Designing a Nanobody Against a Bacteroides Glycosyltransferase

A histidine sits in a loop just ahead of a highly charged helix, and together they form the site studied here. The target is a family 2 glycosyltransferase from Bacteroides thetaiotaomicron, and the binder is a 117-residue nanobody. Nothing was measured: the structures are computed, and each effect is judged by how a prediction rates the interface.

Target sequence: MPEITVLMPVRNGEKYIKDAINSVLRQTLTDFELLIIDDGSTDRTVEIIQGYTDQRIRLEKREHQFIPNLNEGIKLASAPYIARMDADDIMHTERLRIQLKRMKKKSGYHSMRHVG

Starting nanobody: QVQLVESGGGLVQSGDSLRLSCTASGRLSSFILVGWYRQAPGKRRELVADITDDGDTKYADSVKGRFTISRDNTKDTVYLQMNSLKPEDTAVYYCNALGKRSYKPYWGKGTQVTVSS

Structure prediction before any mutation:
């Protein structure tokens, strides 16, 4: 079970999804799940994601909805800690190390699921 | 807009000491992490040391025992004390910070450190 899930919702992100994924894969903390929730993309987004062989990437495809596929992603996450990342952002190489450390410190004795 | 300003770089001899300062234009307490990266010509930028808002530190193996990172919240400044400098420490040194809630990165413009043999 990974220590932290990076939850990345995306729709029609073909222009930026590769850079976002690569920034997560370059993290100095390595024990993570990258859970990508595709909200009904109609461009090359899914094709790009499926080109990755890294086993930490998990793609969940959904039909487009106004009601958040993000809530479904939180339920699907395998890790006790969840870091949300937008698919058009770049994650600093130390972010998961620091975010996980901070989340563990705040949770104390009874950590279930924490979204940050 | 928050800015990070580095100072303290210069030309020194092998074995000398130098102290770098990174001063935030806003409050240092707004960052979860502040650190120093360096980039020598033709090389990748690498982490030198960082310090969290609650004082935990991390150092690159190449600088352990020689460099010390510290912070002074009253001056909104993070310091890098560099002792026993070697020519291999020659690089541009950059301050970097992560926002406490956003994890947004902020970069300084860098300060040159040159260590002659």
């Amino acid at each position: 079970m990974p220590e932290i899930t990076v939850l990345m919702p995306v729709r029609n992100g073909e222009k930026y999804i590769k850079d976002a994924i690569n920034s997560v894969l370059r993290q100095t903390l390595t024990d993570f799940e990258l859970l990508i929730i595709d909200d009904g993309s109609t461009d090359r987004t899914v094709e790009i994601i499926q080109g990755y062989t890294d086993q930490r990437i998990r793609l969940e495809k959904r039909e487009h909805q106004f009601i958040p596929n993000l809530n479904e992603g939180i339920k699907l996450a395998s890790a006790p800690y969840i870091a949300r990342m937008d698919a058009d952002d770049i994650m600093h190489t130390e972010r998961l190390r620091i975010q996980l450390k901070r989340m563990k410190k705040k949770s104390g004795y009874h950590s279930m699921r924490h979204v940050g | 807009q928050v800015q990070l300003v580095e100072s303290g770089g210069g030309l020194v001899q092998s074995g000398d000491s130098l102290r770098l300062s990174c001063t935030a234009s806003g409050r240092l307490s707004s960052f979860i992490l502040v650190g120093w990266y360096r980039q020598a010509p033709g090389k990748r930028r690498e982490l030198v040391a960082d310090i969290t808002d609650d004082g935990d530190t991390k150092y690159a193996d190449s600088v352990k025992g020689r460099f010390t990172i510290s912070r002074d919240n009253t001056k909104d400044t993070v310091y890098l004390q560099m002792n026993s400098l070697k020519p291999e420490d020659t690089a541009v040194y950059y301050c970097n910070a992560l926002g406490k809630r956003s994890y947004k990165p902020y970069w300084g413009k860098g300060t040159q450190v040159t260590v002659s043999s």

Numbering is sequential along each chain, rather than by an antibody scheme. Every mutation is in the binder and is made on the current lead, the best design so far, which is initially the starting nanobody.

1. What does Asn96Asp do in CDR3, where the asparagine hydrogen-bonds to target His92? Predicted binding is essentially unchanged, and the mutation is not kept. Aspartate, similar in size, preserves the bond. Binder Leu33 gains packing on target Glu94, and binder Leu98 on target Arg95 and Ile98, without evident benefit.

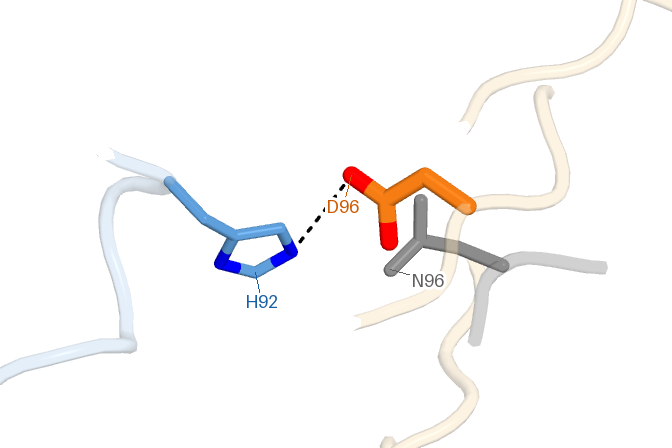
Asn96Asp beside target His92, with the old side chain gray, the new one orange and target residues blue. Each close-up shows one of several predicted models, with close polar atoms joined by dashes; the text goes by what most predictions agree on, which may be fewer bonds.

2. CDR3's Leu98 rests against target His92; how does Leu98Ile fare? Predicted affinity stays about level, so leucine remains. Isoleucine keeps that contact, as suits a similarly sized hydrophobic residue, and binder Leu33 gains one with target Glu94.

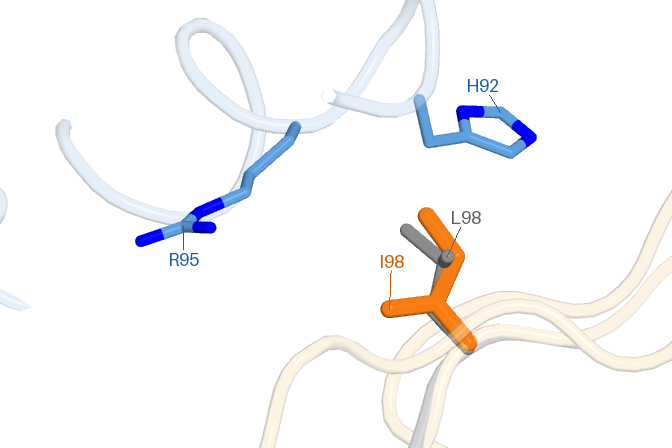
Leu98Ile with target His92 and Arg95.

3. CDR2's Lys58 forms a salt bridge with target Glu94 and lies against the like-charged target Arg97, while binder Asn96 bonds to target His92. What follows from Lys58Arg/Asn96Asp? Predicted binding is greatly improved, making this the current lead. Arginine keeps lysine's partners, Asp96 both bonds to and packs against the histidine, and the extra packing of mutant 1 returns. Since Asn96Asp alone was neutral, arginine probably matters, by itself or with the aspartate. Its flat guanidinium group may pair with glutamate while stacking on the target arginine.

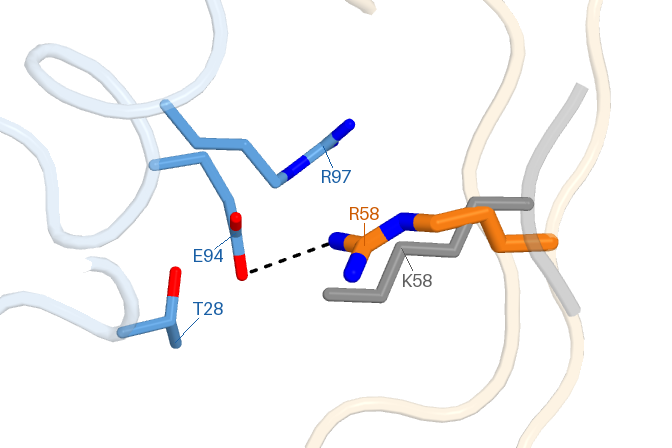
Lys58Arg with target Thr28, Glu94 and Arg97.

4. In CDR3, Tyr103 lies against target Arg95 and Gln99, and Pro105 against target His92. What is the effect of Tyr103Leu/Pro105Asp? Predicted affinity falls sharply, with no reliable pose, and the pair is dropped. Losing an aromatic surface or the proline's backbone restraint could be responsible.

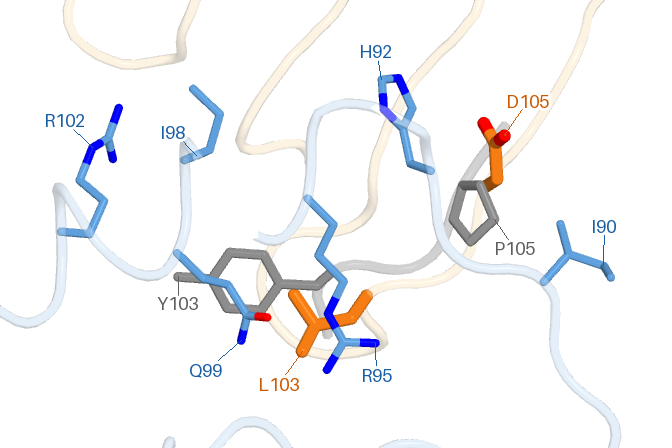
Tyr103Leu/Pro105Asp with target residues including His92, Arg95 and Gln99.

5. Binder Arg58 meets target Glu94 and Arg97, and binder Pro105 meets target His92. How does Arg58Ile/Pro105Glu compare? It is far inferior by the score, docks uncertainly and is discarded. Isoleucine cannot form a salt bridge, but the proline is also gone, so the blame cannot be assigned.

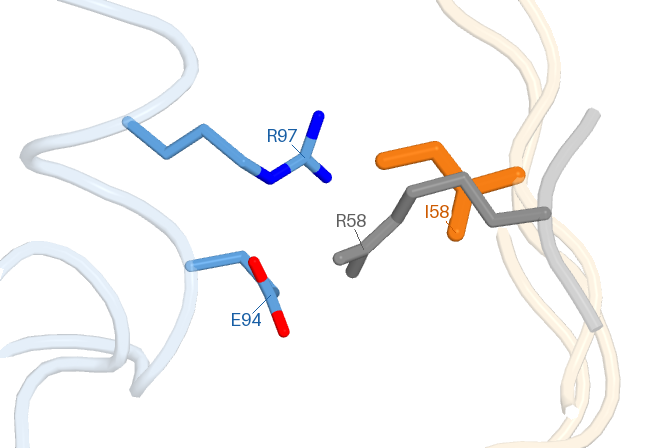
Arg58Ile with target Glu94 and Arg97.

6. What about Ala97Thr/Tyr103Ser in CDR3, where the alanine grazes target His92 and the tyrosine covers target Arg95 and Gln99? The pair is expected to reduce affinity greatly and is set aside. Threonine still only brushes the histidine, and serine makes just a glancing contact with target Ile90. Lost ring packing and crowding at binder position 97 are both plausible causes.

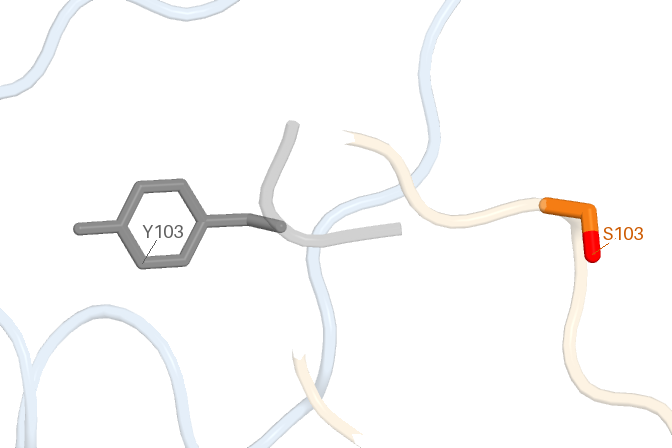
Tyr103Ser, with the old binder laid onto the new pose and no target residue close enough to draw.

7. Binder Leu98 now touches target His92, Arg95 and Ile98. What does Leu98Ile do in this setting? Predicted affinity increases, and this mutant becomes the current lead. Isoleucine keeps the histidine and arginine contacts and trades target Ile98 for Glu94. The same mutation was neutral in mutant 2, so its branched shape may fit better only once Lys58Arg/Asn96Asp is present.

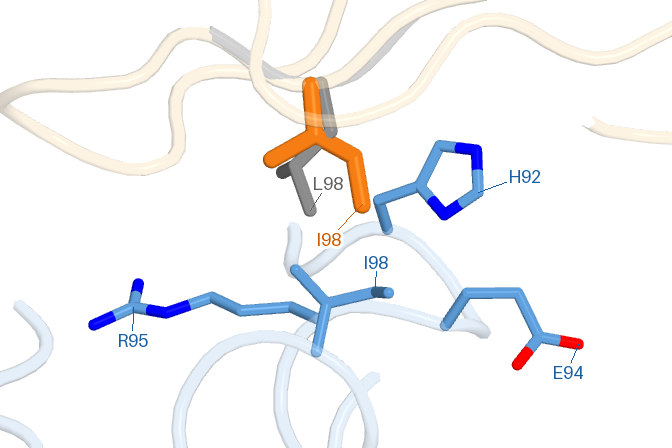
Leu98Ile with target His92, Glu94, Arg95 and Ile98.

8. Binder Asp96 both bonds to and packs against target His92; what happens with Asp96Tyr? The mutant is predicted to bind much more weakly, lacks a trustworthy pose and is not kept. A bulky ring probably cannot reproduce the close hydrogen bond made by aspartate or asparagine.

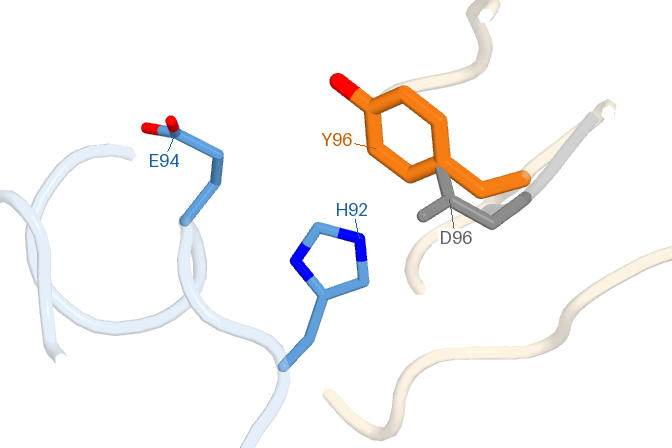
Asp96Tyr laid onto the earlier design's pose, with target His92 and Glu94.

9. How does Ala97His affect a binder position that only skims target His92? Predicted binding is greatly reduced and the placement is uncertain, so alanine stays. With so little target contact at stake, the larger side chain may be disturbing the nanobody's own loop.

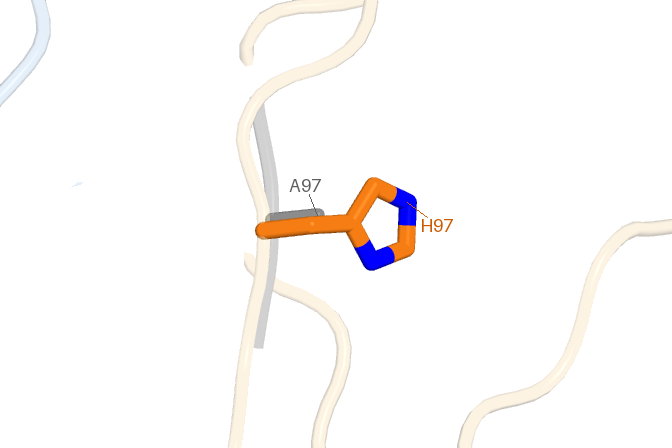
Ala97His, with no target residue close enough to draw.

10. CDR1's Leu33 packs against target Glu94 and Ile98, and binder Tyr103 against target Arg95 and Gln99. What comes of Leu33Gln/Tyr103Glu? Predicted affinity decreases steeply, no dependable pose emerges, and the pair is dropped. Both mutations replace packing surfaces with more polar groups, and either could be at fault.

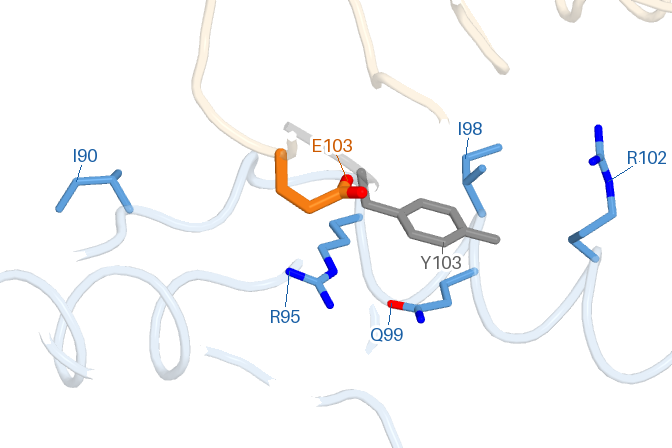
Tyr103Glu laid onto the earlier design's pose, with target residues including Arg95, Ile98 and Gln99.

11. CDR2's Asp56 makes a salt bridge with target Lys101; where does Asp56Ser leave the design? Predicted binding is about the same, and aspartate is retained. Serine has no consistent target contact, suggesting that the bridge contributes little, as is common for charge pairs exposed to water.

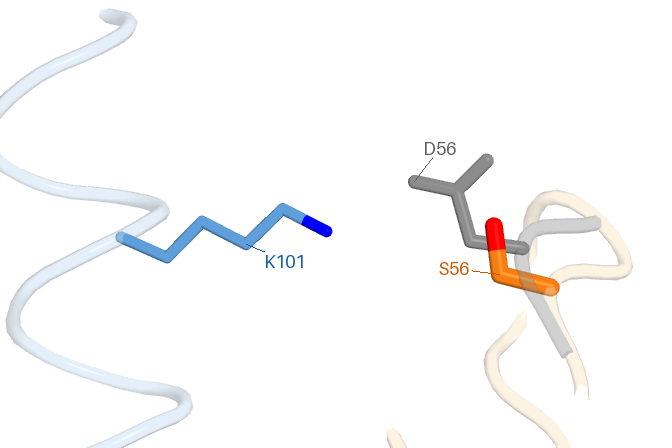
Asp56Ser with target Lys101.

12. Binder Ile98 contacts target His92, Glu94 and Arg95, while binder Tyr103 contacts target Arg95 and Gln99. How does Ile98Leu/Tyr103Leu perform? It is inferior by the score and is not adopted. Leu98 trades target Glu94 for Ile98, and Leu103 holds only target Arg95. Binder Pro105 gains target Ile90, but binder Asp54 loses its bridge to target Lys105, and Asp96 its packing on the histidine. Undoing mutant 7 may explain much of the decline. Mutant 4 differs only by Pro105Asp and loses its pose, suggesting that the proline matters.

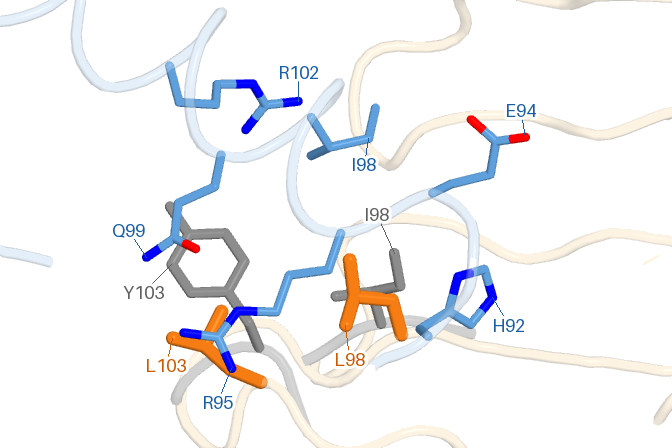
Ile98Leu/Tyr103Leu with target residues including His92, Glu94, Arg95 and Gln99.

13. In CDR1, Ile32 leans on target Ile98 and Arg102, and Leu33 on target Glu94 and Ile98. What does Ile32Met/Leu33Asp bring? It is expected to reduce affinity severely, gives no credible pose and is discarded. Aspartate would put a negative charge beside a glutamate and a hydrophobic patch, though methionine may contribute too.

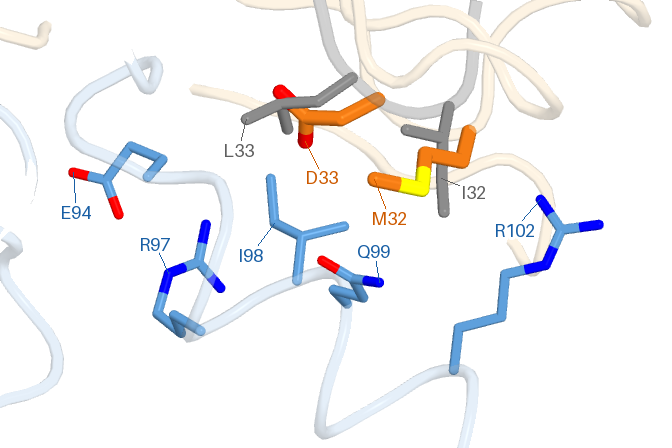
Ile32Met/Leu33Asp with target residues including Glu94, Ile98 and Arg102.

14. What is the result of Ala97Arg, at the binder alanine that lightly touches target His92? Predicted binding is much reduced, so alanine remains. Arginine itself hardly meets the histidine. Binder Ile98 gains target Ile98, binder Pro105 gains target Ile90, and binder Tyr103 forms a backbone hydrogen bond with target His92. However, binder Leu33 loses target Ile98, and Asp96 its packing on the histidine. Extra bulk seems to rearrange the neighbors unfavorably.

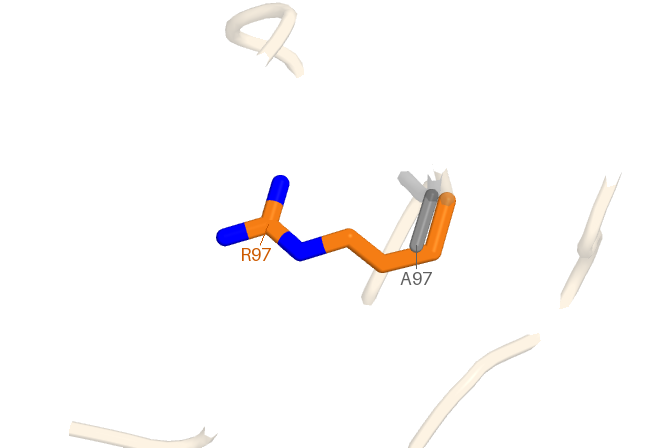
Ala97Arg, with no target residue close enough to draw.

15. Binder Leu33 covers target Glu94 and Ile98, and binder Tyr103 covers target Arg95 and Gln99. How does Leu33Ser/Tyr103Ser rank? It is predicted to bind far more weakly, with an unresolved pose, and is not carried forward. Serine is probably too small to supply the packing at one or both positions.

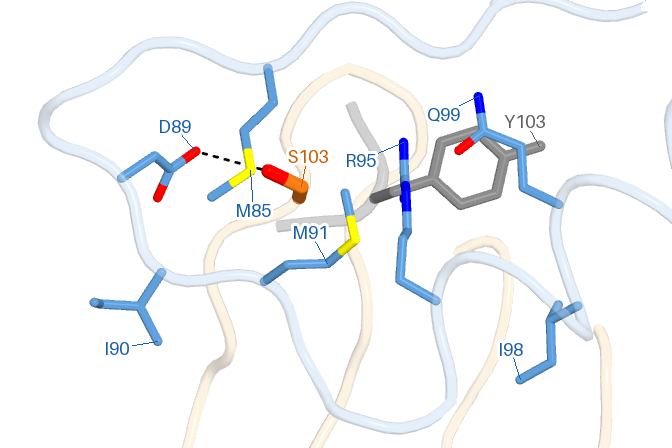
Tyr103Ser with target residues including Ile90, Arg95 and Gln99.

16. What happens with Ile98Leu/Tyr103Ile, given binder Ile98's contacts with target His92, Glu94 and Arg95, and binder Tyr103's with target Arg95 and Gln99? Predicted affinity decreases greatly, and the pair is dropped. Leu98 again trades target Glu94 for Ile98. Ile103 meets target Met85, Asp89 and Arg95 and bonds backbone to backbone with His92, while binder Pro105 gains target Ile90. Only position 103 differs from the milder mutant 12, so isoleucine there may draw the loop into a poorer arrangement despite the new contacts.

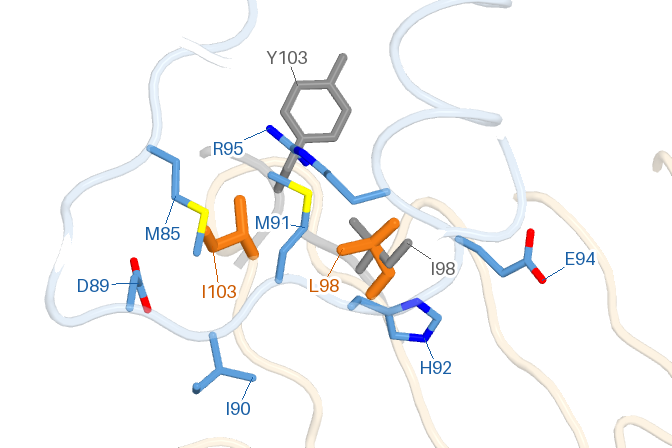
Ile98Leu/Tyr103Ile with target residues including Met85, Asp89, His92 and Arg95.

17. Binder Leu33 spans target Glu94 and Ile98; what does Leu33Val change? The mutant is far inferior by the score, and leucine stays. Valine keeps the isoleucine contact but misses the glutamate, suggesting that this position needs length as well as hydrophobicity.

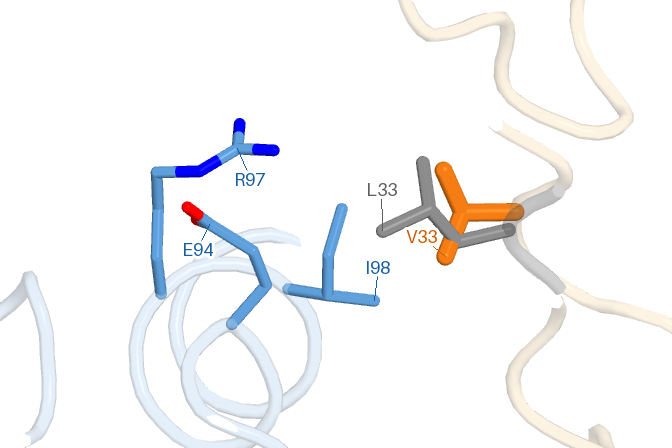
Leu33Val with target Glu94, Arg97 and Ile98.

18. CDR2's Thr52 just reaches target Ile98; how does Thr52Trp fare? Predicted binding is sharply reduced, with no convincing pose, so threonine remains. There is probably too little room for an indole ring against the helix.

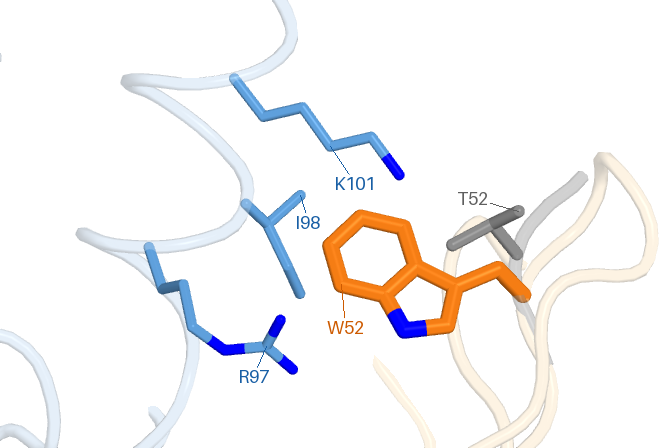
Thr52Trp with target Arg97, Ile98 and Lys101.

19. CDR2's Asp50 forms a salt bridge with target Arg97, and binder Asp96 bonds to and packs against target His92. What does Asp50Thr/Asp96Glu do? It is expected to reduce affinity greatly, leaves the pose in doubt and is not kept. Threonine removes the bridging charge, while glutamate may overreach the histidine, and the two effects cannot be separated.

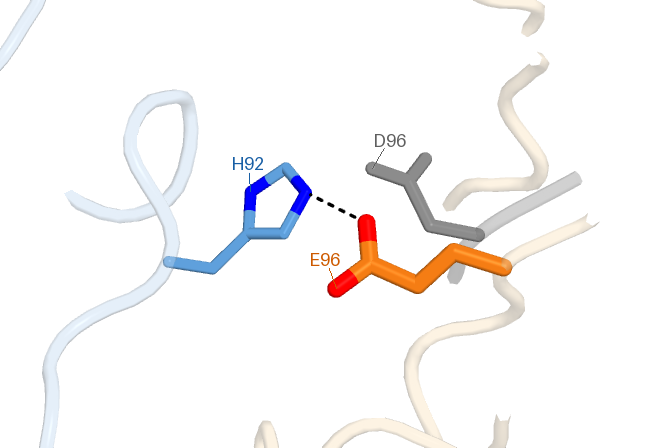
Asp96Glu with target His92.

The best design overall is mutant 7, carrying Lys58Arg/Asn96Asp/Leu98Ile. It has a confidently modelled interface and is predicted to bind far more tightly than the starting nanobody.

Final nanobody: QVQLVESGGGLVQSGDSLRLSCTASGRLSSFILVGWYRQAPGKRRELVADITDDGDTRYADSVKGRFTISRDNTKDTVYLQMNSLKPEDTAVYYCDAIGKRSYKPYWGKGTQVTVSS

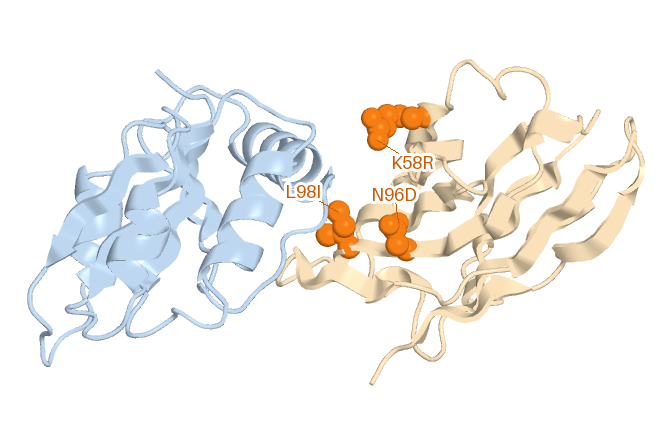
The whole final complex, with the target pale blue, the binder pale orange and side chains that differ from the start as orange spheres.

For this target, the predictions favor a short hydrogen-bonding residue and close packing around its His92, supplied by binder Asp96 and Ile98. On the target helix, they favor binder Arg58 against Glu94 and Arg97, and the full length of binder Leu33 across Glu94 and Ile98. Binder Ile32 and Tyr103 complete the packing and are worth keeping, as is Pro105, although the first two were changed only in pairs. Binder Asp50, Asp53, Asp54 and Asp56 complement target Arg97, Arg102, Lys105 and Lys101 respectively, but the last bridge appears dispensable. The predictions disfavor bulky side chains at binder positions 52, 96 and 97, shortening Leu33, and mutants that put small or more polar residues at 33 or 103.